# Reading an antibody interface with an acyl carrier protein

The target is an acyl carrier protein from Mycolicibacterium fluoranthenivorans: MSDTVKGMTATREEVLLAVRELIAERLEIPLAEVPPEAPLFELSGMDSLKLMHGMLLVEQRFGVTVDTNKAITVQTVQDLADLLLSSMEDN

The starting antibody Fv is: VH: QVQLQQSGAELMKPGASVKISCKATGYTFTDHDMEWVKQRPGHGLEWIGEIDPEDGETHYNEKFKGKATFTADKSSNTAYMQLSSLTSEDSAVYYCARLDLGNGIILDYWGQGTSVTVSS VL: DIKMTQSPSSMYASLGERVTITCKASQDINFFVNWFQQKPGKSPKTLIYRAKLLADGVPSRFSGSGSGQDYSLTISSLEYEDMGIYYCLQLFRYPLTFGSGTKLEIK

Folding the sequences together gives this model.
Amino acid sequence: MSDTVKGMTATREEVLLAVRELIAERLEIPLAEVPPEAPLFELSGMDSLKLMHGMLLVEQRFGVTVDTNKAITVQTVQDLADLLLSSMEDN
Amino acid sequence: QVQLQQSGAELMKPGASVKISCKATGYTFTDHDMEWVKQRPGHGLEWIGEIDPEDGETHYNEKFKGKATFTADKSSNTAYMQLSSLTSEDSAVYYCARLDLGNGIILDYWGQGTSVTVSS
Amino acid sequence: DIKMTQSPSSMYASLGERVTITCKASQDINFFVNWFQQKPGKSPKTLIYRAKLLADGVPSRFSGSGSGQDYSLTISSLEYEDMGIYYCLQLFRYPLTFGSGTKLEIK
């Protein structure tokens, strides 16, 4: 079935792609401008409000809740994806 | 308990400046943005802008650029808004409110309001 | 700027009645809406966030619903203490913008 990602086990690559897509959509920029190594606050148009929108939309998509204390240490797109993946494993 | 305590009412003359304070207790002041909101009778609520007390980063509603200036004092856990070049249109009740980004993006606590009256 | 069109501007309702207040955003705001209650002479009190989630200490007769551009606040059974002015706020895009308010009076 094509809908195995919601609340289910997902690969690191699937999580990373979903995070990049949600960020690109929220910032209204091409996916190519959201590479894994990009610092979140250097992405075009990023601010704290949009970052937290992205976090909440990602949590909603994967059915998880991330620790906000860990979220403030996230620096790159990849770091955000890895935090989400680790939160999924804790469930 | 989280509490936002604002400074008292101000009676001001046109052209003056006023500085409103918002003292935060019951939480780590630098962990949350502080929002400022204007309420005139019959005009509802209007967002003025916000400050991040951690680094002083601000966002202003374009309508209030040049009118409002935000600062925050970490040592006293107090946010400030200065209104300059006061006119009768600045007569309003002004609120501070805490924005909790980490718990679902909520203005969860409000100050009691500060009435500013500009008489001509 | 995102415009929040709130309706009705005022209404009368009876105790125990189901009351619904609506806000329409000028663009999709992805559930990033707060609802507030303001009683005469008081500061606003937050009732709902994320369009549907009840804030701490808010009675369960309050609920929020909606998606996309269309959002509602419902009081399932109106109580006397519910009289006041209700506001929506979008928190999706700067500048943050409020609806114009709904004055709710008990007849």

The site is mostly helical. Target Leu49, Met52, Leu56 and Leu57 offer a nonpolar surface around His53, accompanied by Arg26, Ser48, Lys50, Gln60 and the acidic loop residues Glu28 and Asp47. All structures and binding effects here are computed predictions, not experimental measurements.

Antibody residues are marked VH or VL, and numbering runs sequentially along each chain. Each candidate is compared with the parent sequence, meaning the best design so far.

## The VL loops around target His53

What happens on changing VL Phe92 to Leu?

Prediction: The candidate ranks about the same, and the parent sequence stays. In CDR-L3, VL Phe92 rests against target Arg26 and His53, and its backbone hydrogen-bonds to both. Leucine keeps the packing and the bond to Arg26 but loses the bond to His53. A sizeable aliphatic side chain apparently can stand in for the ring.

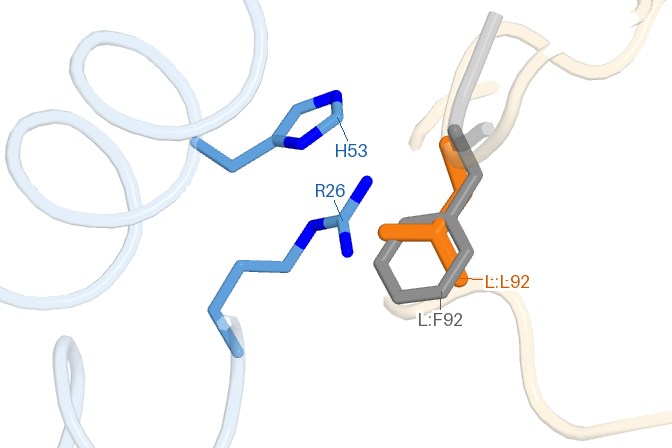
VL Phe92 to Leu beside target Arg26 and His53, with the old side chain gray, the new one orange and target residues blue. Only one of the repeated predictions is pictured each time, with dashes for its possible hydrogen bonds; the text follows the consensus of the predictions, so the two can differ.

How does a candidate fare with VH Gly102 to Ser, VL Phe32 to Tyr and VL Tyr94 to Thr?

Prediction: It ranks far lower. In the parent sequence, VL Phe32 of CDR-L1 covers target His53, Leu56 and Leu57, VL Tyr94 meets Leu49, and VH Gly102 grazes Met52. The candidate cannot be placed reliably, so its contacts are unknown. Removing the ring beside target Leu49 may be costly, but no mutation can be singled out.

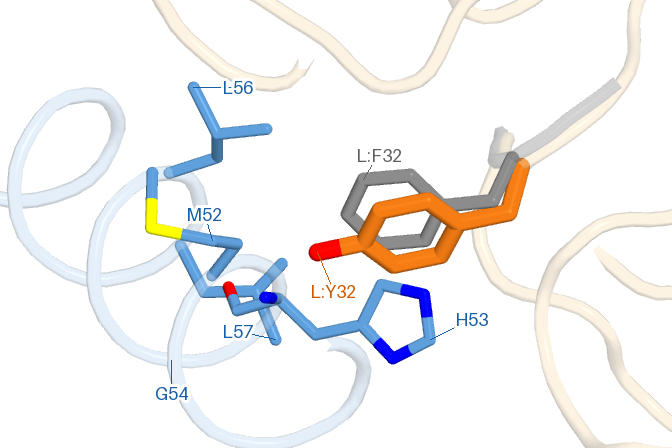
VL Phe32 to Tyr, laid onto the parent's pose near target His53, Leu56 and Leu57.

## CDR-H3 and the nonpolar surface

What follows from VH Ile105 to Pro with VL Arg50 to Lys?

Prediction: The predicted effect is negative. VH Ile105, in CDR-H3, lies against target Leu49, Met52, His53 and Leu56. VL Arg50, in CDR-L2, touches Leu56 and hydrogen-bonds to Gln60. No dependable pose emerges for the candidate. Proline restricts the backbone and lysine has less reach than arginine, so either could disturb the fit.

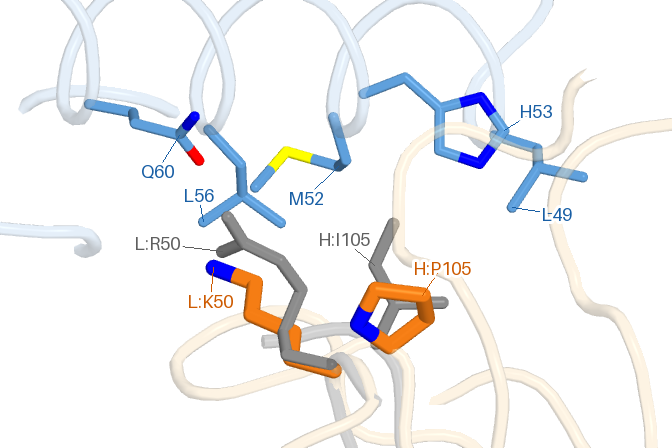
VH Ile105 to Pro and VL Arg50 to Lys, overlaid on the parent's pose with target Leu49, Met52, His53, Leu56 and Gln60.

What about VH Ile105 to Gln with VL Arg93 to His?

Prediction: Predicted binding is weaker, and the pose is uncertain. Glutamine brings a polar amide to a position facing largely nonpolar target residues. Histidine replaces a CDR-L3 arginine that forms a salt bridge with target Glu28 but also sits near the positive Arg26. Poorer packing or a lost salt bridge could each contribute.

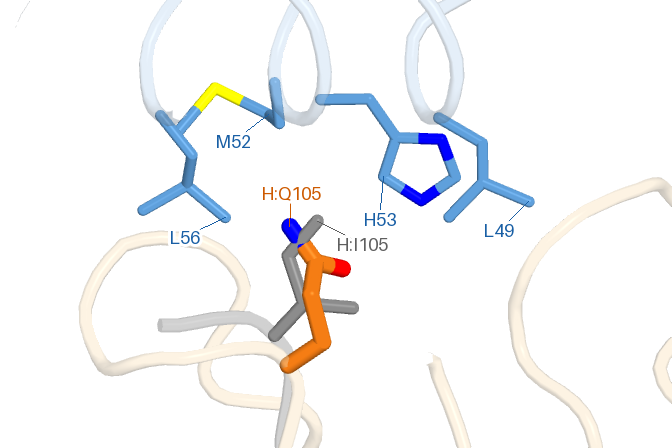
VH Ile105 to Gln among target Leu49, Met52, His53 and Leu56.

What does VH Gly104 to Val do alone?

Prediction: This candidate ranks lower. The glycine only brushes target Leu56, and with valine the complex has no trustworthy arrangement. The loop may need glycine's small size or backbone freedom, even though it makes little direct contact.

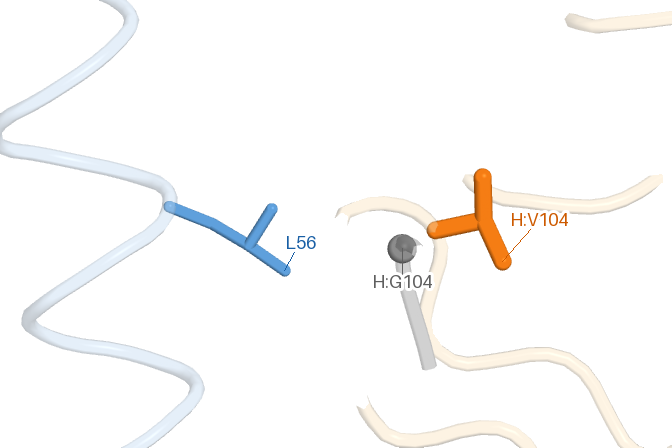
VH Gly104 to Val next to target Leu56.

## CDR-L3 and its neighbouring loops

What is the effect of VL Leu91 to Phe, VL Phe92 to Pro and VL Tyr94 to Asn?

Prediction: The predicted effect is strongly negative. In the parent sequence, the backbone of VL Leu91 bonds to target His53, that of VL Phe92 bonds to Arg26 and His53, and VL Tyr94 leans on Leu49. The new contacts cannot be assigned with confidence. Proline might distort this hydrogen-bonding stretch, though added bulk at VL 91 and the missing ring at VL 94 are also plausible causes.

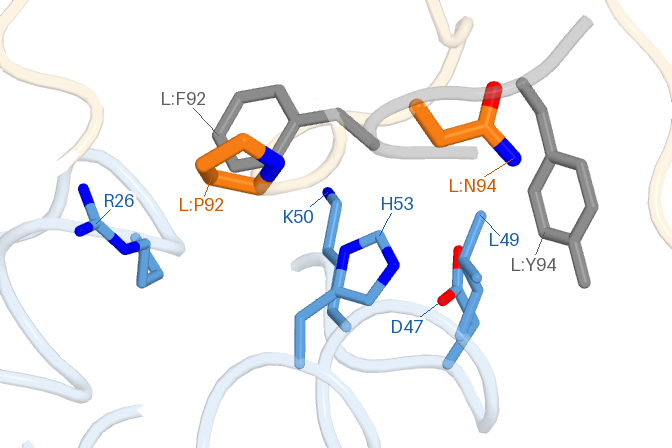
VL Phe92 to Pro and VL Tyr94 to Asn near target Arg26, Asp47, Leu49 and His53.

How do VL Phe32 to Trp, VL Leu91 to Thr and VL Arg93 to Tyr act together?

Prediction: The candidate ranks higher and becomes the parent sequence. VL Trp32 contacts target His53 and Leu56 but gives up Leu57, while VL Thr91 keeps the backbone bond to His53. VL Tyr93 makes only glancing contact, ending both the salt bridge to Glu28 and the like-charge approach to Arg26.

The pose also shifts. VH Leu99 gains target Met52 and VL Leu96 gains Leu49, whereas VH Leu101 leaves Ser48 and Leu49, and VH Ile105 leaves Leu49. With so much rearranged, the credit belongs to the combination.

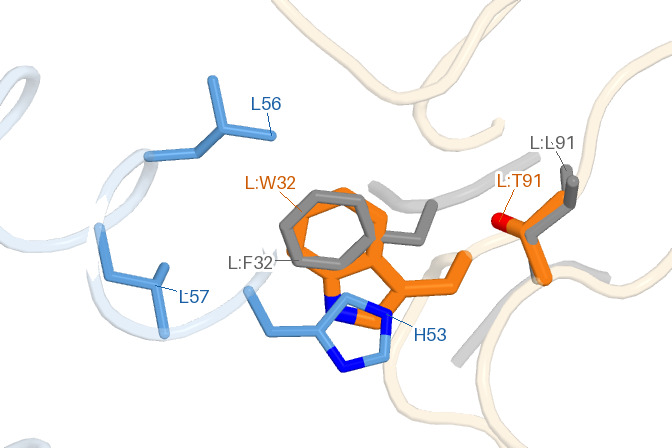
VL Phe32 to Trp and VL Leu91 to Thr with target His53, Leu56 and Leu57.

In this parent sequence, what comes of VL Phe92 to Ala?

Prediction: Binding is predicted to be weaker. Alanine preserves the backbone bond to target Arg26 but loses the ring's packing against Arg26 and His53. Since leucine is tolerated in the starting design, the likely requirement is enough side chain to reach that surface.

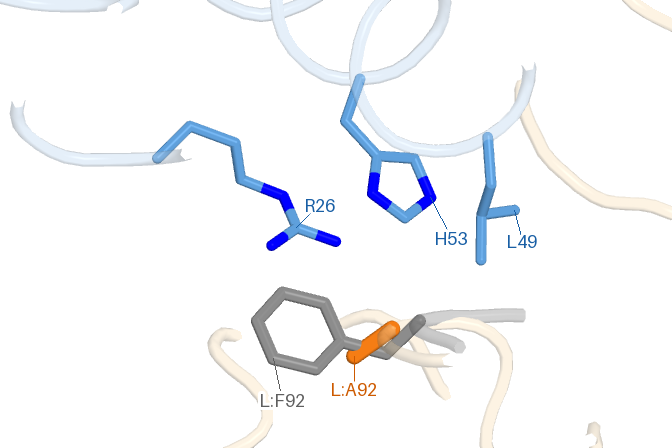
VL Phe92 to Ala beside target Arg26, Leu49 and His53.

Where does a candidate with VH Gly102 to Arg and VL Tyr94 to Phe rank?

Prediction: It ranks lower. VH Gly102 skims target Leu56, and arginine adds only faint contact with Thr65 and Val66. VL Phe94 meets Asp47 and Leu49 just as tyrosine does, and VL Tyr93 even gains a hydrogen bond to Glu28. These contacts do not explain the decline.

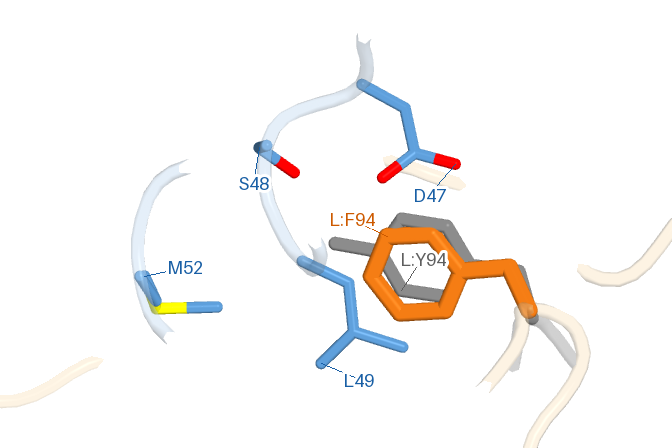
VL Tyr94 to Phe near target Asp47, Ser48, Leu49 and Met52.

What results from VH Glu57 to Tyr, VH Gly104 to Leu and VL Phe92 to Ile?

Prediction: Predicted binding is much weaker, with no reliable placement on the target. Beforehand, VH Glu57 in CDR-H2 hardly reaches target Ser48, VH Gly104 grazes Leu56, and VL Phe92 sits against Arg26 and His53. The valine result makes the loss of VH Gly104 a reasonable suspect, without clearing the other mutations.

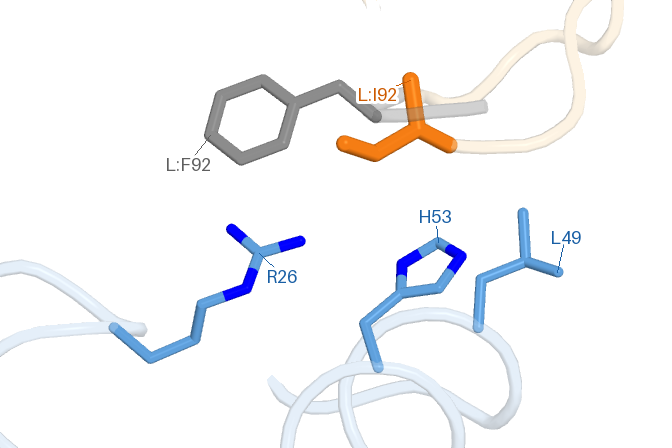
VL Phe92 to Ile with target Arg26, Leu49 and His53.

What does the reversion of VL Tyr93 to Arg do?

Prediction: The predicted effect is roughly neutral, so tyrosine stays. Arginine restores the salt bridge to target Glu28 but approaches the positive Arg26 and Lys50. VL Phe92 also loses its packing with His53, as does VL Leu96 with Leu49. These gains and costs may cancel, which suggests that VL Tyr93 alone does not account for the earlier improvement.

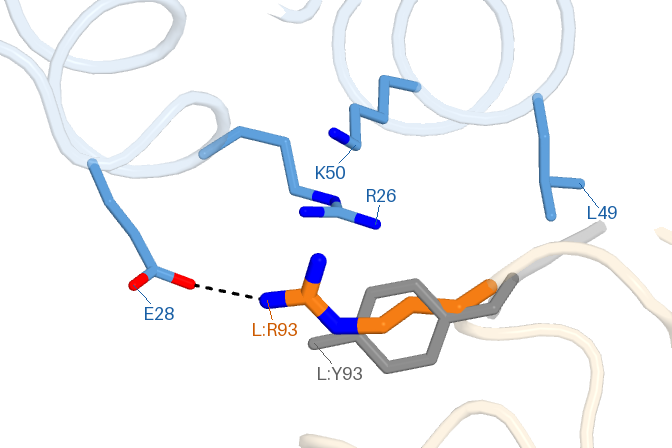
VL Tyr93 to Arg among target Arg26, Glu28, Leu49 and Lys50.

What happens with VL Trp32 to Phe and VL Phe92 to Tyr?

Prediction: Predicted binding is stronger, and both mutations enter the parent sequence. VL Phe32 recovers target Leu57 while holding His53 and Leu56. VL Tyr92 retains the backbone bond to Arg26 and the packing with Arg26 and His53, and it too reaches Leu57.

The pose moves again, returning VH Leu101 to target Ser48 and Leu49 and VH Ile105 to Leu49. In exchange, VH Leu99 leaves Met52, VL Tyr94 leaves Asp47 and VL Leu96 leaves Leu49. Fuller coverage of Leu57 may help, but the two mutations are not tested separately.

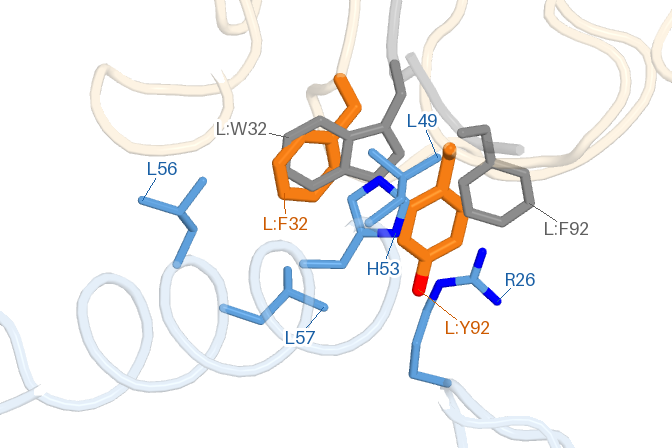
VL Phe92 to Tyr and VL Trp32 to Phe beside target Arg26, His53, Leu56 and Leu57.

## Around target Leu49 and along the helix

How does the design respond to VH Ile105 to Leu, VL Asn30 to Glu and VL Tyr93 to Arg?

Prediction: It ranks far lower and lacks a dependable pose. In the parent sequence, VH Ile105 spans target Leu49, Met52, His53 and Leu56, VL Asn30 touches Leu57, and VL Tyr93 skims Arg26 and Glu28. Arginine at VL 93 is neutral in the previous parent, so suspicion falls more on leucine's different branching or on glutamate's charge beside target Leu57.

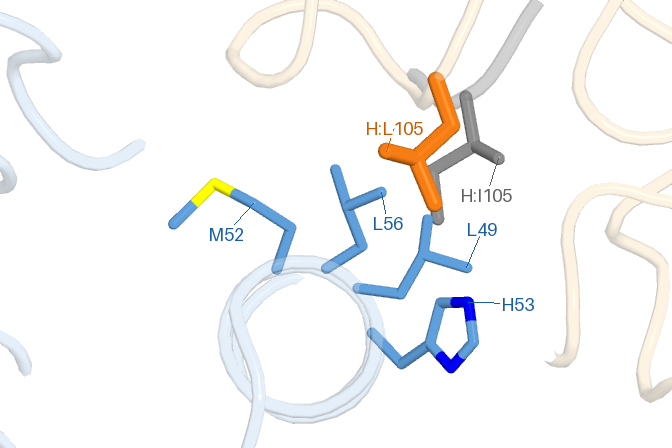
VH Ile105 to Leu facing target Leu49, Met52, His53 and Leu56.

What is the effect of VH Ile105 to Val alone?

Prediction: The predicted effect is negative. Valine keeps target Leu49 but no longer packs against Met52, His53 or Leu56. It shares isoleucine's nonpolar, beta-branched character and is just one carbon smaller, so reach appears to matter here.

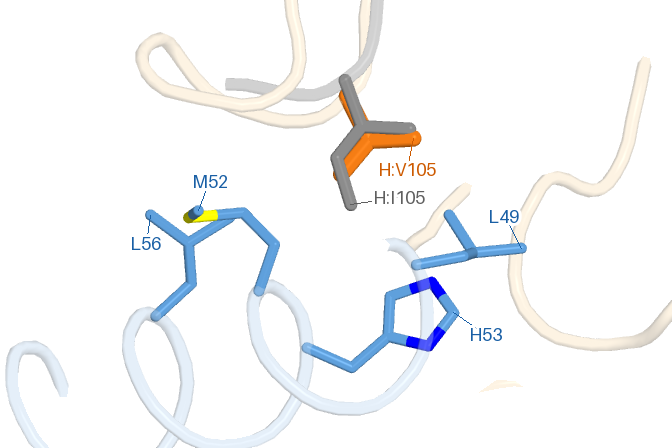
VH Ile105 to Val with target Leu49, Met52, His53 and Leu56.

What follows from VL Tyr94 to Arg?

Prediction: The predicted effect is positive, and this candidate becomes the parent sequence. Arginine maintains tyrosine's contact with target Leu49 and adds a salt bridge to Asp47. Its hydrocarbon stem suits the leucine and its charged tip suits the acid, a likely reason for the gain. Unlike arginine at VL 93, it finds a partner with no close like charge apparent.

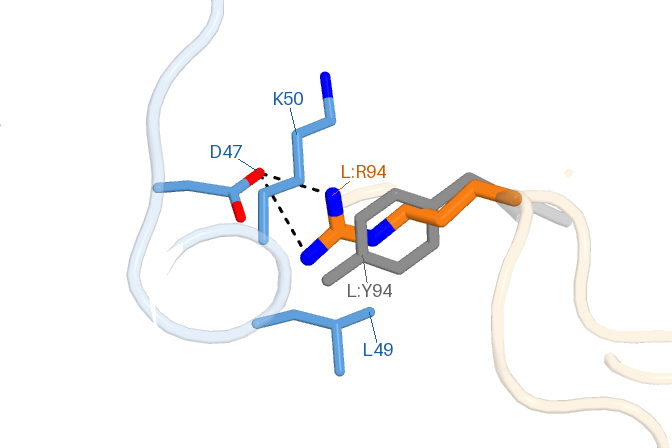
VL Tyr94 to Arg near target Asp47, Leu49 and Lys50.

How does VH Leu101 to Tyr compare?

Prediction: The candidate ranks lower. This CDR-H3 leucine rests on target Ser48 and Leu49, and tyrosine keeps both while adding Met52. The contacts alone do not account for the loss, though fitting a larger, rigid ring with a polar hydroxyl may carry a cost.

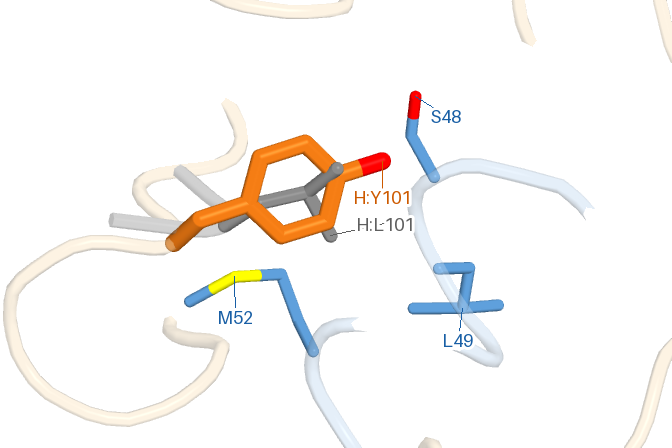
VH Leu101 to Tyr beside target Ser48, Leu49 and Met52.

What comes of VH Ile105 to Ala?

Prediction: Predicted binding is far weaker. Isoleucine's packing across target Leu49, Met52, His53 and Leu56 shrinks to a faint touch on Leu49, and VL Arg50 loses its hydrogen bond to Gln60. The drop is larger than with valine, consistent with this side chain filling space and helping to seat the neighbouring loops.

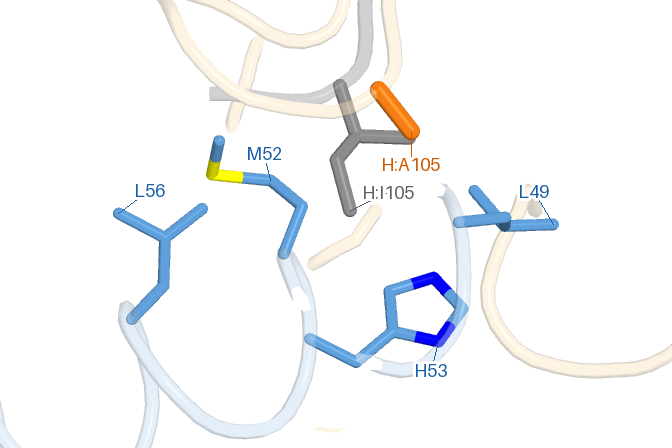
VH Ile105 to Ala among target Leu49, Met52, His53 and Leu56.

## The interface as a whole

The best design carries VL Leu91 to Thr, VL Phe92 to Tyr, VL Arg93 to Tyr and VL Tyr94 to Arg, with VL Phe32 restored and VH unchanged. It ranks far higher than the start, and its interface is predicted with moderate confidence.

Its sequence is: VH: QVQLQQSGAELMKPGASVKISCKATGYTFTDHDMEWVKQRPGHGLEWIGEIDPEDGETHYNEKFKGKATFTADKSSNTAYMQLSSLTSEDSAVYYCARLDLGNGIILDYWGQGTSVTVSS VL: DIKMTQSPSSMYASLGERVTITCKASQDINFFVNWFQQKPGKSPKTLIYRAKLLADGVPSRFSGSGSGQDYSLTISSLEYEDMGIYYCLQTYYRPLTFGSGTKLEIK

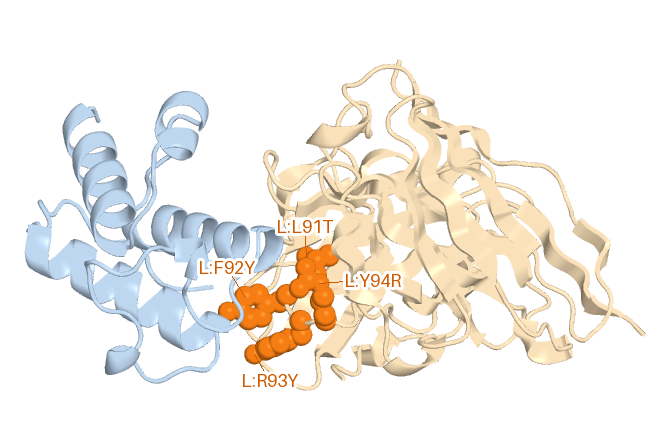
The whole final complex, with the target pale blue, the antibody pale orange and side chains that differ from the start as orange spheres.

The predictions favor closely fitted nonpolar cover for the target's helical surface. VH Ile105 lies across target Leu49, Met52, His53 and Leu56, and leucine is preferred to tyrosine at VH 101. VL Phe32 and a large residue at VL 92, tyrosine in the best design, cover target His53 and Leu57.

Around this core, the favored design pairs VL Arg94 with target Asp47 and VL Arg50 with Gln60, and keeps CDR-L3 backbone bonds to His53 and Arg26. VL 93 accepts either tyrosine or arginine in the single-mutation comparison. The predictions argue against shortening VH Ile105, trimming VL 92 to alanine or adding bulk at VH Gly104 and, less certainly, against proline at VH 105 or VL 92.